User: This site on bacterial dihydrofolate reductase mixes oily side chains with charged ones, many on loops. How can a minibinder cover the greasy surface without stranding charges away from water?

Target: MKTSIVGFAKNMVIGKNQDMPWGHGLKDDLRHFKELTTGQAIIMGSKTYESLGRPLPNRQNIVISRTPSVIEGVTVVDSLDKAYAAVEPGRETFVIGGGQIYKLAMDTIDRIIATEVEGEYGGDVFFPPIDPSVWREVSREHHDADERNTHAFDFVTYERI

Starting binder: FPPLSPYEIFFLISENPEDDVATTRELRELLSMLKDTGKVSKSKTYDELAKEFKENGYTVIEN

Predicted starting complex, target first:
Amino acid sequence: MKTSIVGFAKNMVIGKNQDMPWGHGLKDDLRHFKELTTGQAIIMGSKTYESLGRPLPNRQNIVISRTPSVIEGVTVVDSLDKAYAAVEPGRETFVIGGGQIYKLAMDTIDRIIATEVEGEYGGDVFFPPIDPSVWREVSREHHDADERNTHAFDFVTYERI
Amino acid sequence: FPPLSPYEIFFLISENPEDDVATTRELRELLSMLKDTGKVSKSKTYDELAKEFKENGYTVIEN
Repeated sequence: MKTSIVGFAKNMVIGKNQDMPWGHGLKDDLRHFKELTTGQAIIMGSKTYESLGRPLPNRQNIVISRTPSVIEGVTVVDSLDKAYAAVEPGRETFVIGGGQIYKLAMDTIDRIIATEVEGEYGGDVFFPPIDPSVWREVSREHHDADERNTHAFDFVTYERI
Repeated sequence: FPPLSPYEIFFLISENPEDDVATTRELRELLSMLKDTGKVSKSKTYDELAKEFKENGYTVIEN
């Protein structure tokens, strides 16, 4: 199973120059990410890894980089196909970004697990269109803004038809 | 993934089952890592980091 896990607003924006378009107040989204990816494999671009600063524990960390490097606790590869081949048996695969990696993965993933944040925001990085002739929404769970979440959002799962 | 705040990085790396709780030891270890990776100034103090955590809803427990 190969899944892109992503948060985007109604206008598909995922990033605004070094920040989240809606800010940092979605604690239950971060918990959702941690719960889904723990024990699995995560695939990310080098800029996303730099943003984390270290490998995430209790997961197989795979970084796609054009530059050869050795990072303790990280499998570094130079293509998405090699990233998929490096996933250890018994682990699900989660593509976690950034925008270029989401775009590269769009034709290879089986599932999208999206956090759809209410509202439209300015930004410069976008998730690819989720074409309804290719992708079927299979579940949607609404969450209101509350003391843990500054914005309302839905957890949505899409599967390839 | 957009760039994460120190609290978000902490949550992702923490094995603590309780949300919004950090120990002084954990915050000192986080501060050291953030300095070593260039995410914060080498002059950033523990007191500054702990204040930011408390302002973001964390309970800081001595250990």

Expert: It needs nonpolar groups that fit and partners for the polar groups it buries. Every structure and change in binding here is predicted, not measured. The starting binder is the first reference.

User: Binder I9, in helix 1, grazes target S51 and L52. What affinity change is expected for I9→Y?

Expert: None to speak of, so I9 stays. Tyrosine only brushes target L52, R54 and L56, suggesting that the larger ring finds little to grip.

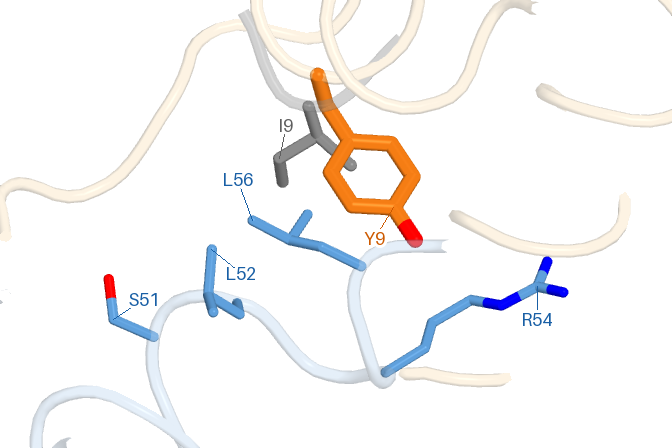
I9→Y beside target S51, L52, R54 and L56, with the old side chain gray, the new one orange and target residues blue. Here and below, any dashes link polar atoms that lie close in one sampled model; the description keeps to bonds found in a majority of the models.

User: Binder L12, in helix 1, rests against target L30, F33 and L56, and its backbone hydrogen-bonds to R59. Is L12→G bad news for binding?

Expert: Yes, predicted binding falls sharply. The mutant has no reliable pose, but removing the side chain probably leaves that oily patch unfilled.

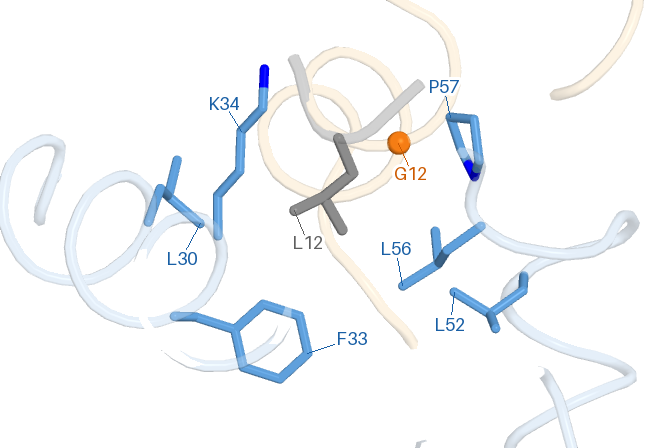
L12→G among target L30, F33 and L56.

User: Binder loop residue D19 forms a salt bridge with target R31. True or false: D19→L, together with L12→K at the oily patch, would cost binding.

Expert: True, the predicted loss is large, and the pose is uncertain. Burying lysine's charge and removing the salt bridge could both hurt, but their effects cannot be separated.

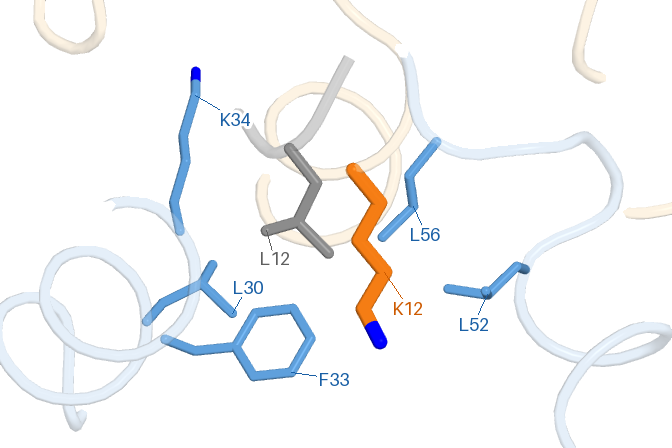
L12→K, overlaid on the reference pose, near target L30, F33 and L56.

User: Just past helix 1, the backbone of binder S14 hydrogen-bonds to target K34. Does S14→P tighten or loosen the modelled complex?

Expert: It loosens it greatly, leaving no dependable pose. Proline restricts the backbone and lacks an amide hydrogen, so it may distort the helix exit.

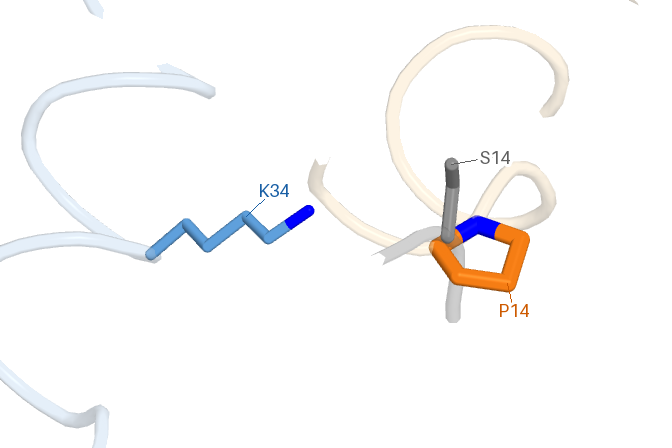
S14→P, overlaid on the reference pose, beside target K34.

User: Binder M33, in helix 2, lies against target R54, while binder L12 meets target L30, F33 and L56. What is expected of L12→I with M33→T?

Expert: A decrease in predicted affinity, with no trustworthy placement. Both new side chains branch close to the backbone, which may suit these helices and their packing less well. Neither edit can be blamed alone.

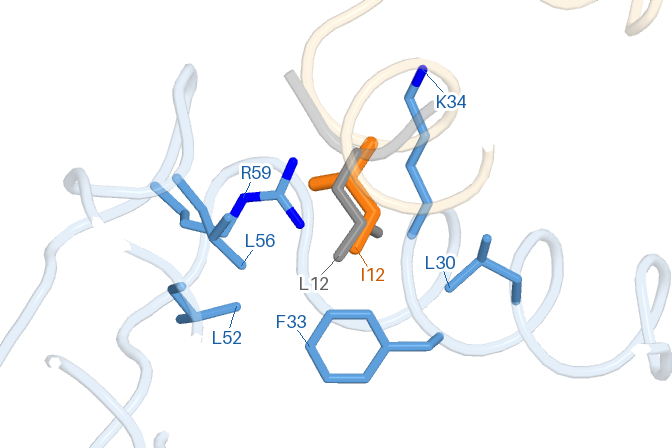
L12→I near target L30, F33, L56 and R59.

User: Binder I13, in helix 1, sits against target R54 and P57. Is I13→L bad news?

Expert: No, it is good news for predicted binding, and this mutant becomes the reference. Leucine only skims target R54 through P57, so contacts don't explain the gain. Its greater liking for helices may contribute.

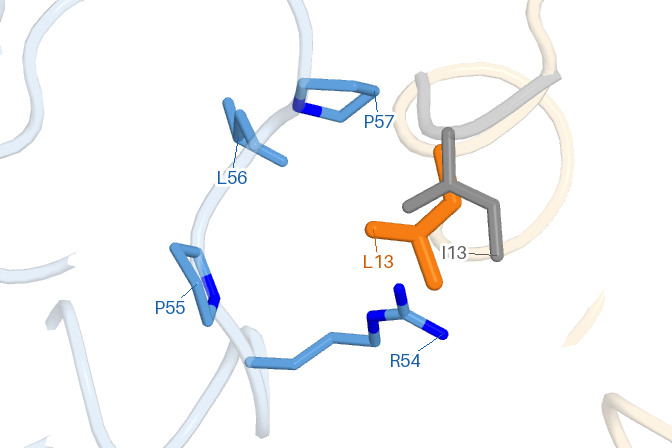
I13→L beside target R54, P55, L56 and P57.

User: In helix 1, binder E8 hydrogen-bonds to target H24 and touches L30, while binder F11 covers target L30, R31 and K34. True or false: E8→R with F11→E would cost binding.

Expert: True, predicted binding drops. The arginine reaches target M20 and pairs with D29, but leaves H24. The glutamate keeps target L30 and a backbone bond to K34, but no longer packs against R31 or K34. These losses plausibly outweigh the new salt bridge.

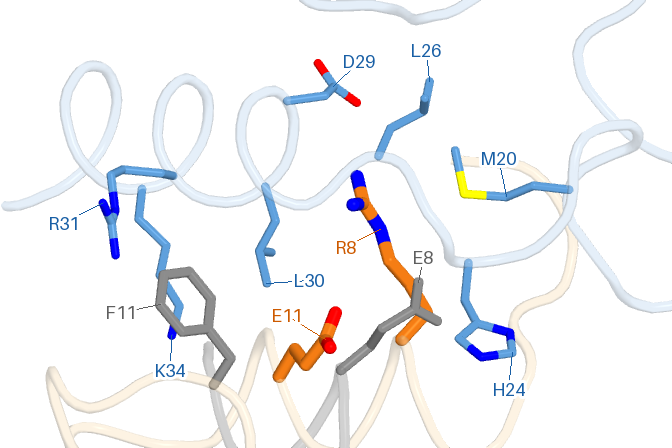
E8→R and F11→E among target M20, H24, D29, L30, R31 and K34.

User: Binder M33 leans on target R54. Does M33→D tighten or loosen the modelled complex?

Expert: It loosens it, and no clear pose emerges. An opposite charge need not help: aspartate may be too short to replace methionine's packing, and it favors helices less.

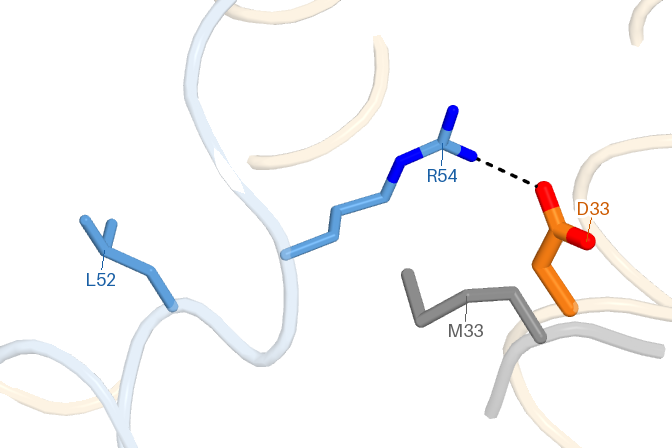
M33→D near target L52 and R54.

User: Binder S5, in the opening loop, touches target H24. What affinity change is expected for S5→A?

Expert: A predicted increase, so A5 joins the reference. Alanine touches the same histidine, and the contacts offer no explanation. Shedding a hydroxyl might make burial cheaper.

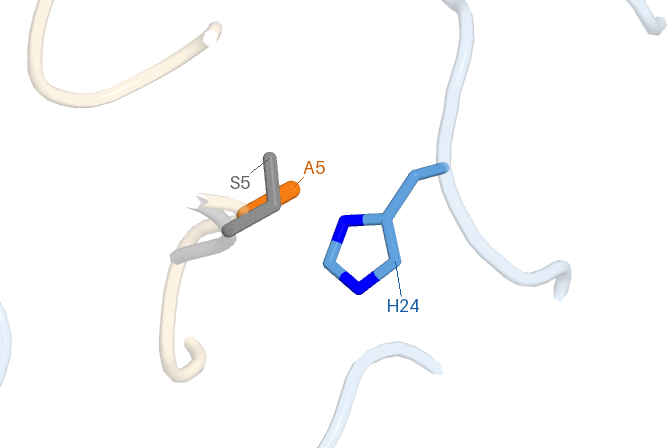
S5→A beside target H24.

User: Binder E8 contacts target H24 and L30. Is E8→H bad news?

Expert: Yes, computed binding weakens. Histidine keeps those contacts and adds a hydrogen bond to the target H24 backbone, but binder L12 loses target L30. That lost packing, or the missing negative charge, may matter more than the added bond.

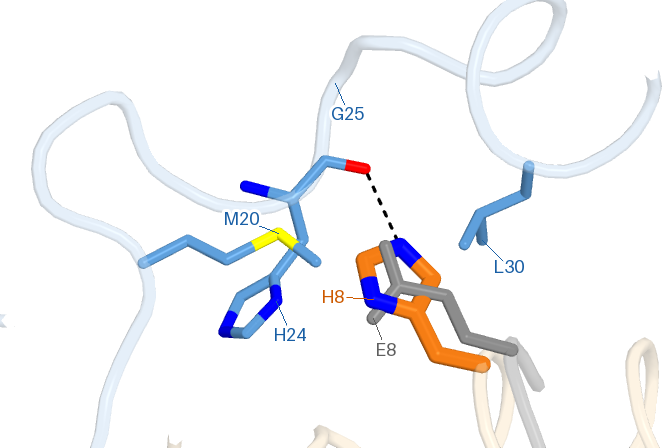
E8→H near target M20, H24, G25 and L30.

User: In the binder's loops, P3 touches target Q18 and D19, and binder D20 forms salt bridges with target K27 and R148. True or false: P3→K with D20→E would cost binding.

Expert: False; predicted binding improves, and both edits enter the reference. Binder K3 makes a backbone-to-backbone hydrogen bond with target Q18, perhaps using the amide hydrogen that proline lacks. Binder E20 keeps the bridges and also packs against target K27. Meanwhile, binder F1 trades its backbone bond with target I96 for one with S51. Either edit could be responsible.

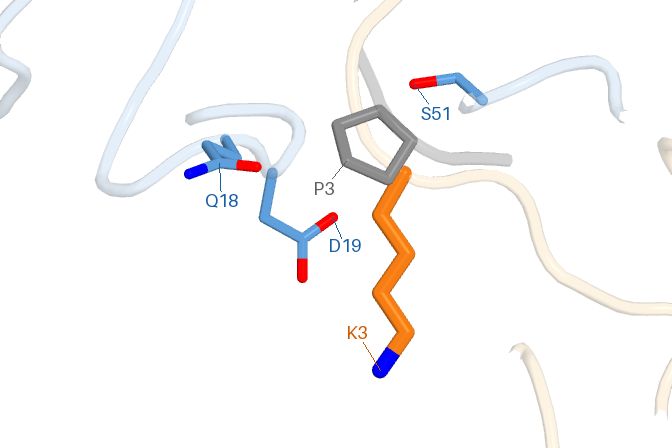
P3→K beside target Q18, D19 and S51.

User: Binder F11 spans target L30, R31 and K34. Does F11→I tighten or loosen the modelled complex?

Expert: It loosens it. Isoleucine meets target K27 and L30 and keeps the backbone bond to K34, but apparently cannot cover the carbon stems of R31 and K34 as the ring does.

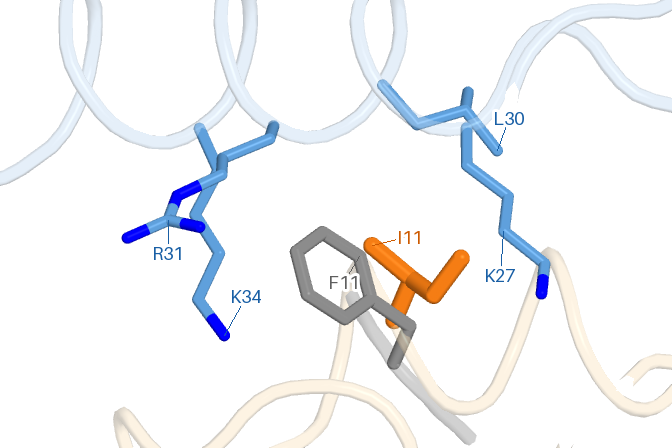
F11→I among target K27, L30, R31 and K34.

User: Binder loop residue E15 rests on target P57. What is expected of E15→N?

Expert: Essentially unchanged predicted affinity, so E15 stays. Asparagine swaps that packing for a hydrogen bond to target N58, seemingly an even trade.

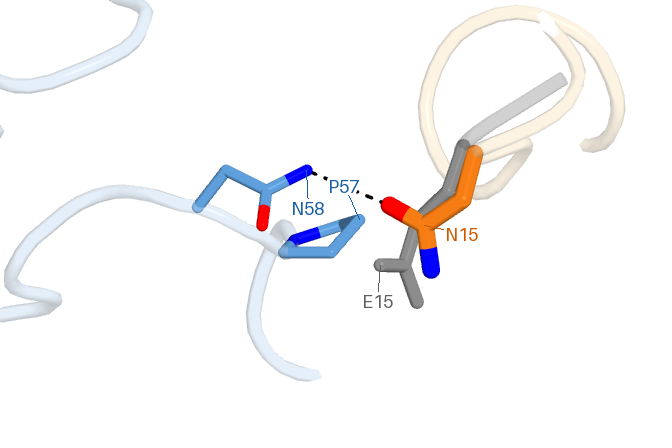
E15→N beside target P57 and N58.

User: Is F11→M, replacing the binder's ring over target L30, R31 and K34, bad news?

Expert: Yes, modelled binding declines. Like isoleucine, methionine settles against target K27 and L30 and gives up packing on R31 and K34. Being hydrophobic seems insufficient here without the ring's breadth.

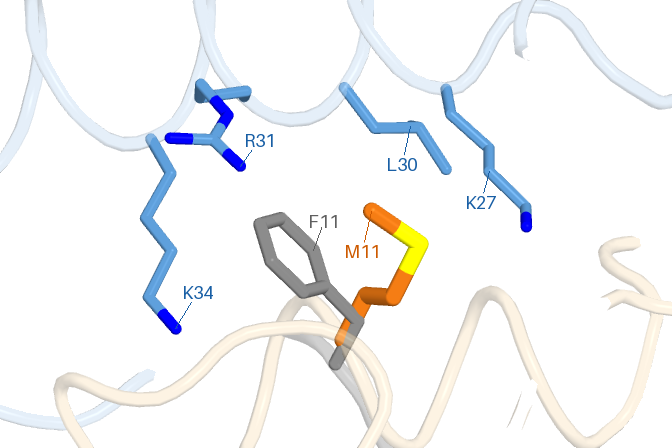
F11→M among target K27, L30, R31 and K34.

User: At the binder's tip, F1 contacts target F33, T48 and I96, with a backbone bond to S51. Binder D19 pairs with target R31. True or false: F1→M with D19→P would cost binding.

Expert: False; the mutant gains predicted binding and becomes the reference. Binder M1 touches target F33, and its backbone bonds to T48 and I96. Binder P19 hardly reaches target K34, but binder E20 takes over the bridge to target R31. A flexible tip or a stiffer loop might help, though neither is tested alone.

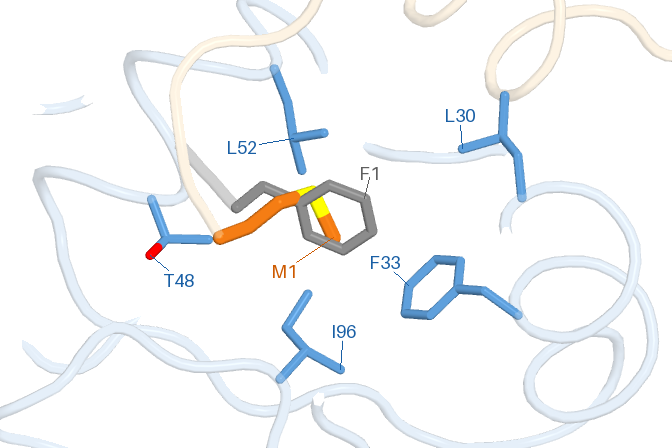
F1→M among target F33, T48, L52 and I96.

User: The backbone of binder N56, in helix 3, hydrogen-bonds to target K27, which the binder's next residue, G57, just grazes. Does N56→Q with G57→W tighten or loosen the modelled complex?

Expert: It loosens it greatly. Both new residues merely brush target K27, the tryptophan also skims E147, and binder E20 loses its bridges to target K27, R31 and R148. Although binder E18 picks up target R31, the added bulk may disrupt this charged network.

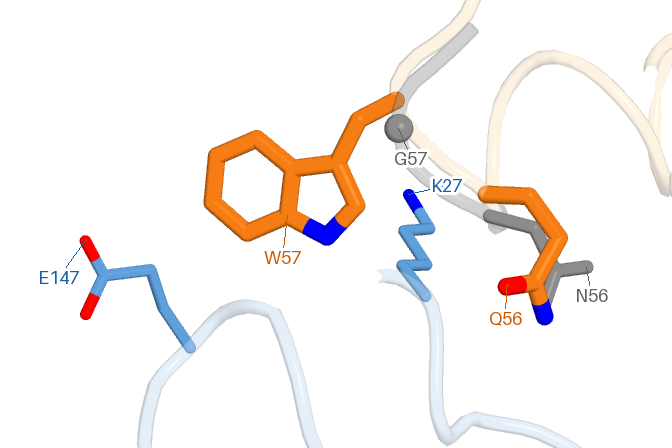
N56→Q and G57→W near target K27 and E147.

User: Which design comes out best overall?

Expert: The one carrying F1→M, P3→K, S5→A, I13→L, D19→P and D20→E. Its predicted binding is far better than the starting binder's, and its interface is modelled with confidence.

Final binder: MPKLAPYEIFFLLSENPEPEVATTRELRELLSMLKDTGKVSKSKTYDELAKEFKENGYTVIEN

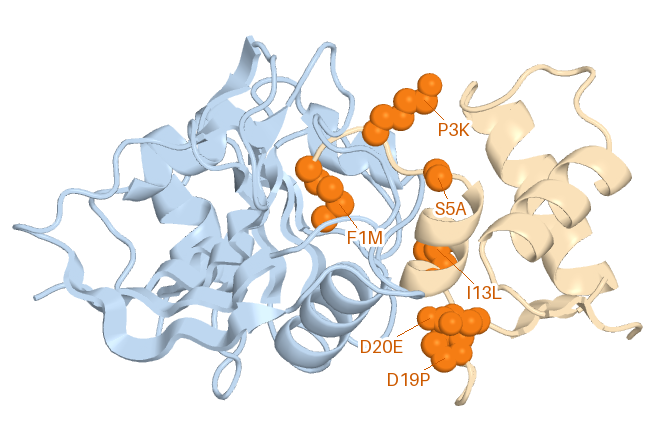
The final complex, with the target pale blue, the binder pale orange and side chains that differ from the start as orange spheres.

User: What does this target want from a binder?

Expert: The predictions favor a hydrophobic center on helix 1: an aromatic ring at binder position 11 over target L30, R31 and K34, and leucine at 12 against target L30 and F33. Around it, they favor binder E8 and A5 beside target H24, leucine at 13, and binder M33 against target R54.

In the loops, they favor binder M1 and K3, whose backbones bond to target T48, I96 and Q18, along with binder P19 and E20, the glutamate meeting target K27, R31 and R148. These loop preferences rest on paired edits.

They disfavor removing the side chain at binder position 12, replacing the ring at 11, histidine at 8, proline at 14, aspartate at 33, and enlarging 56 and 57 together. A new hydrogen bond or salt bridge does not ensure better predicted binding when packing is lost with it.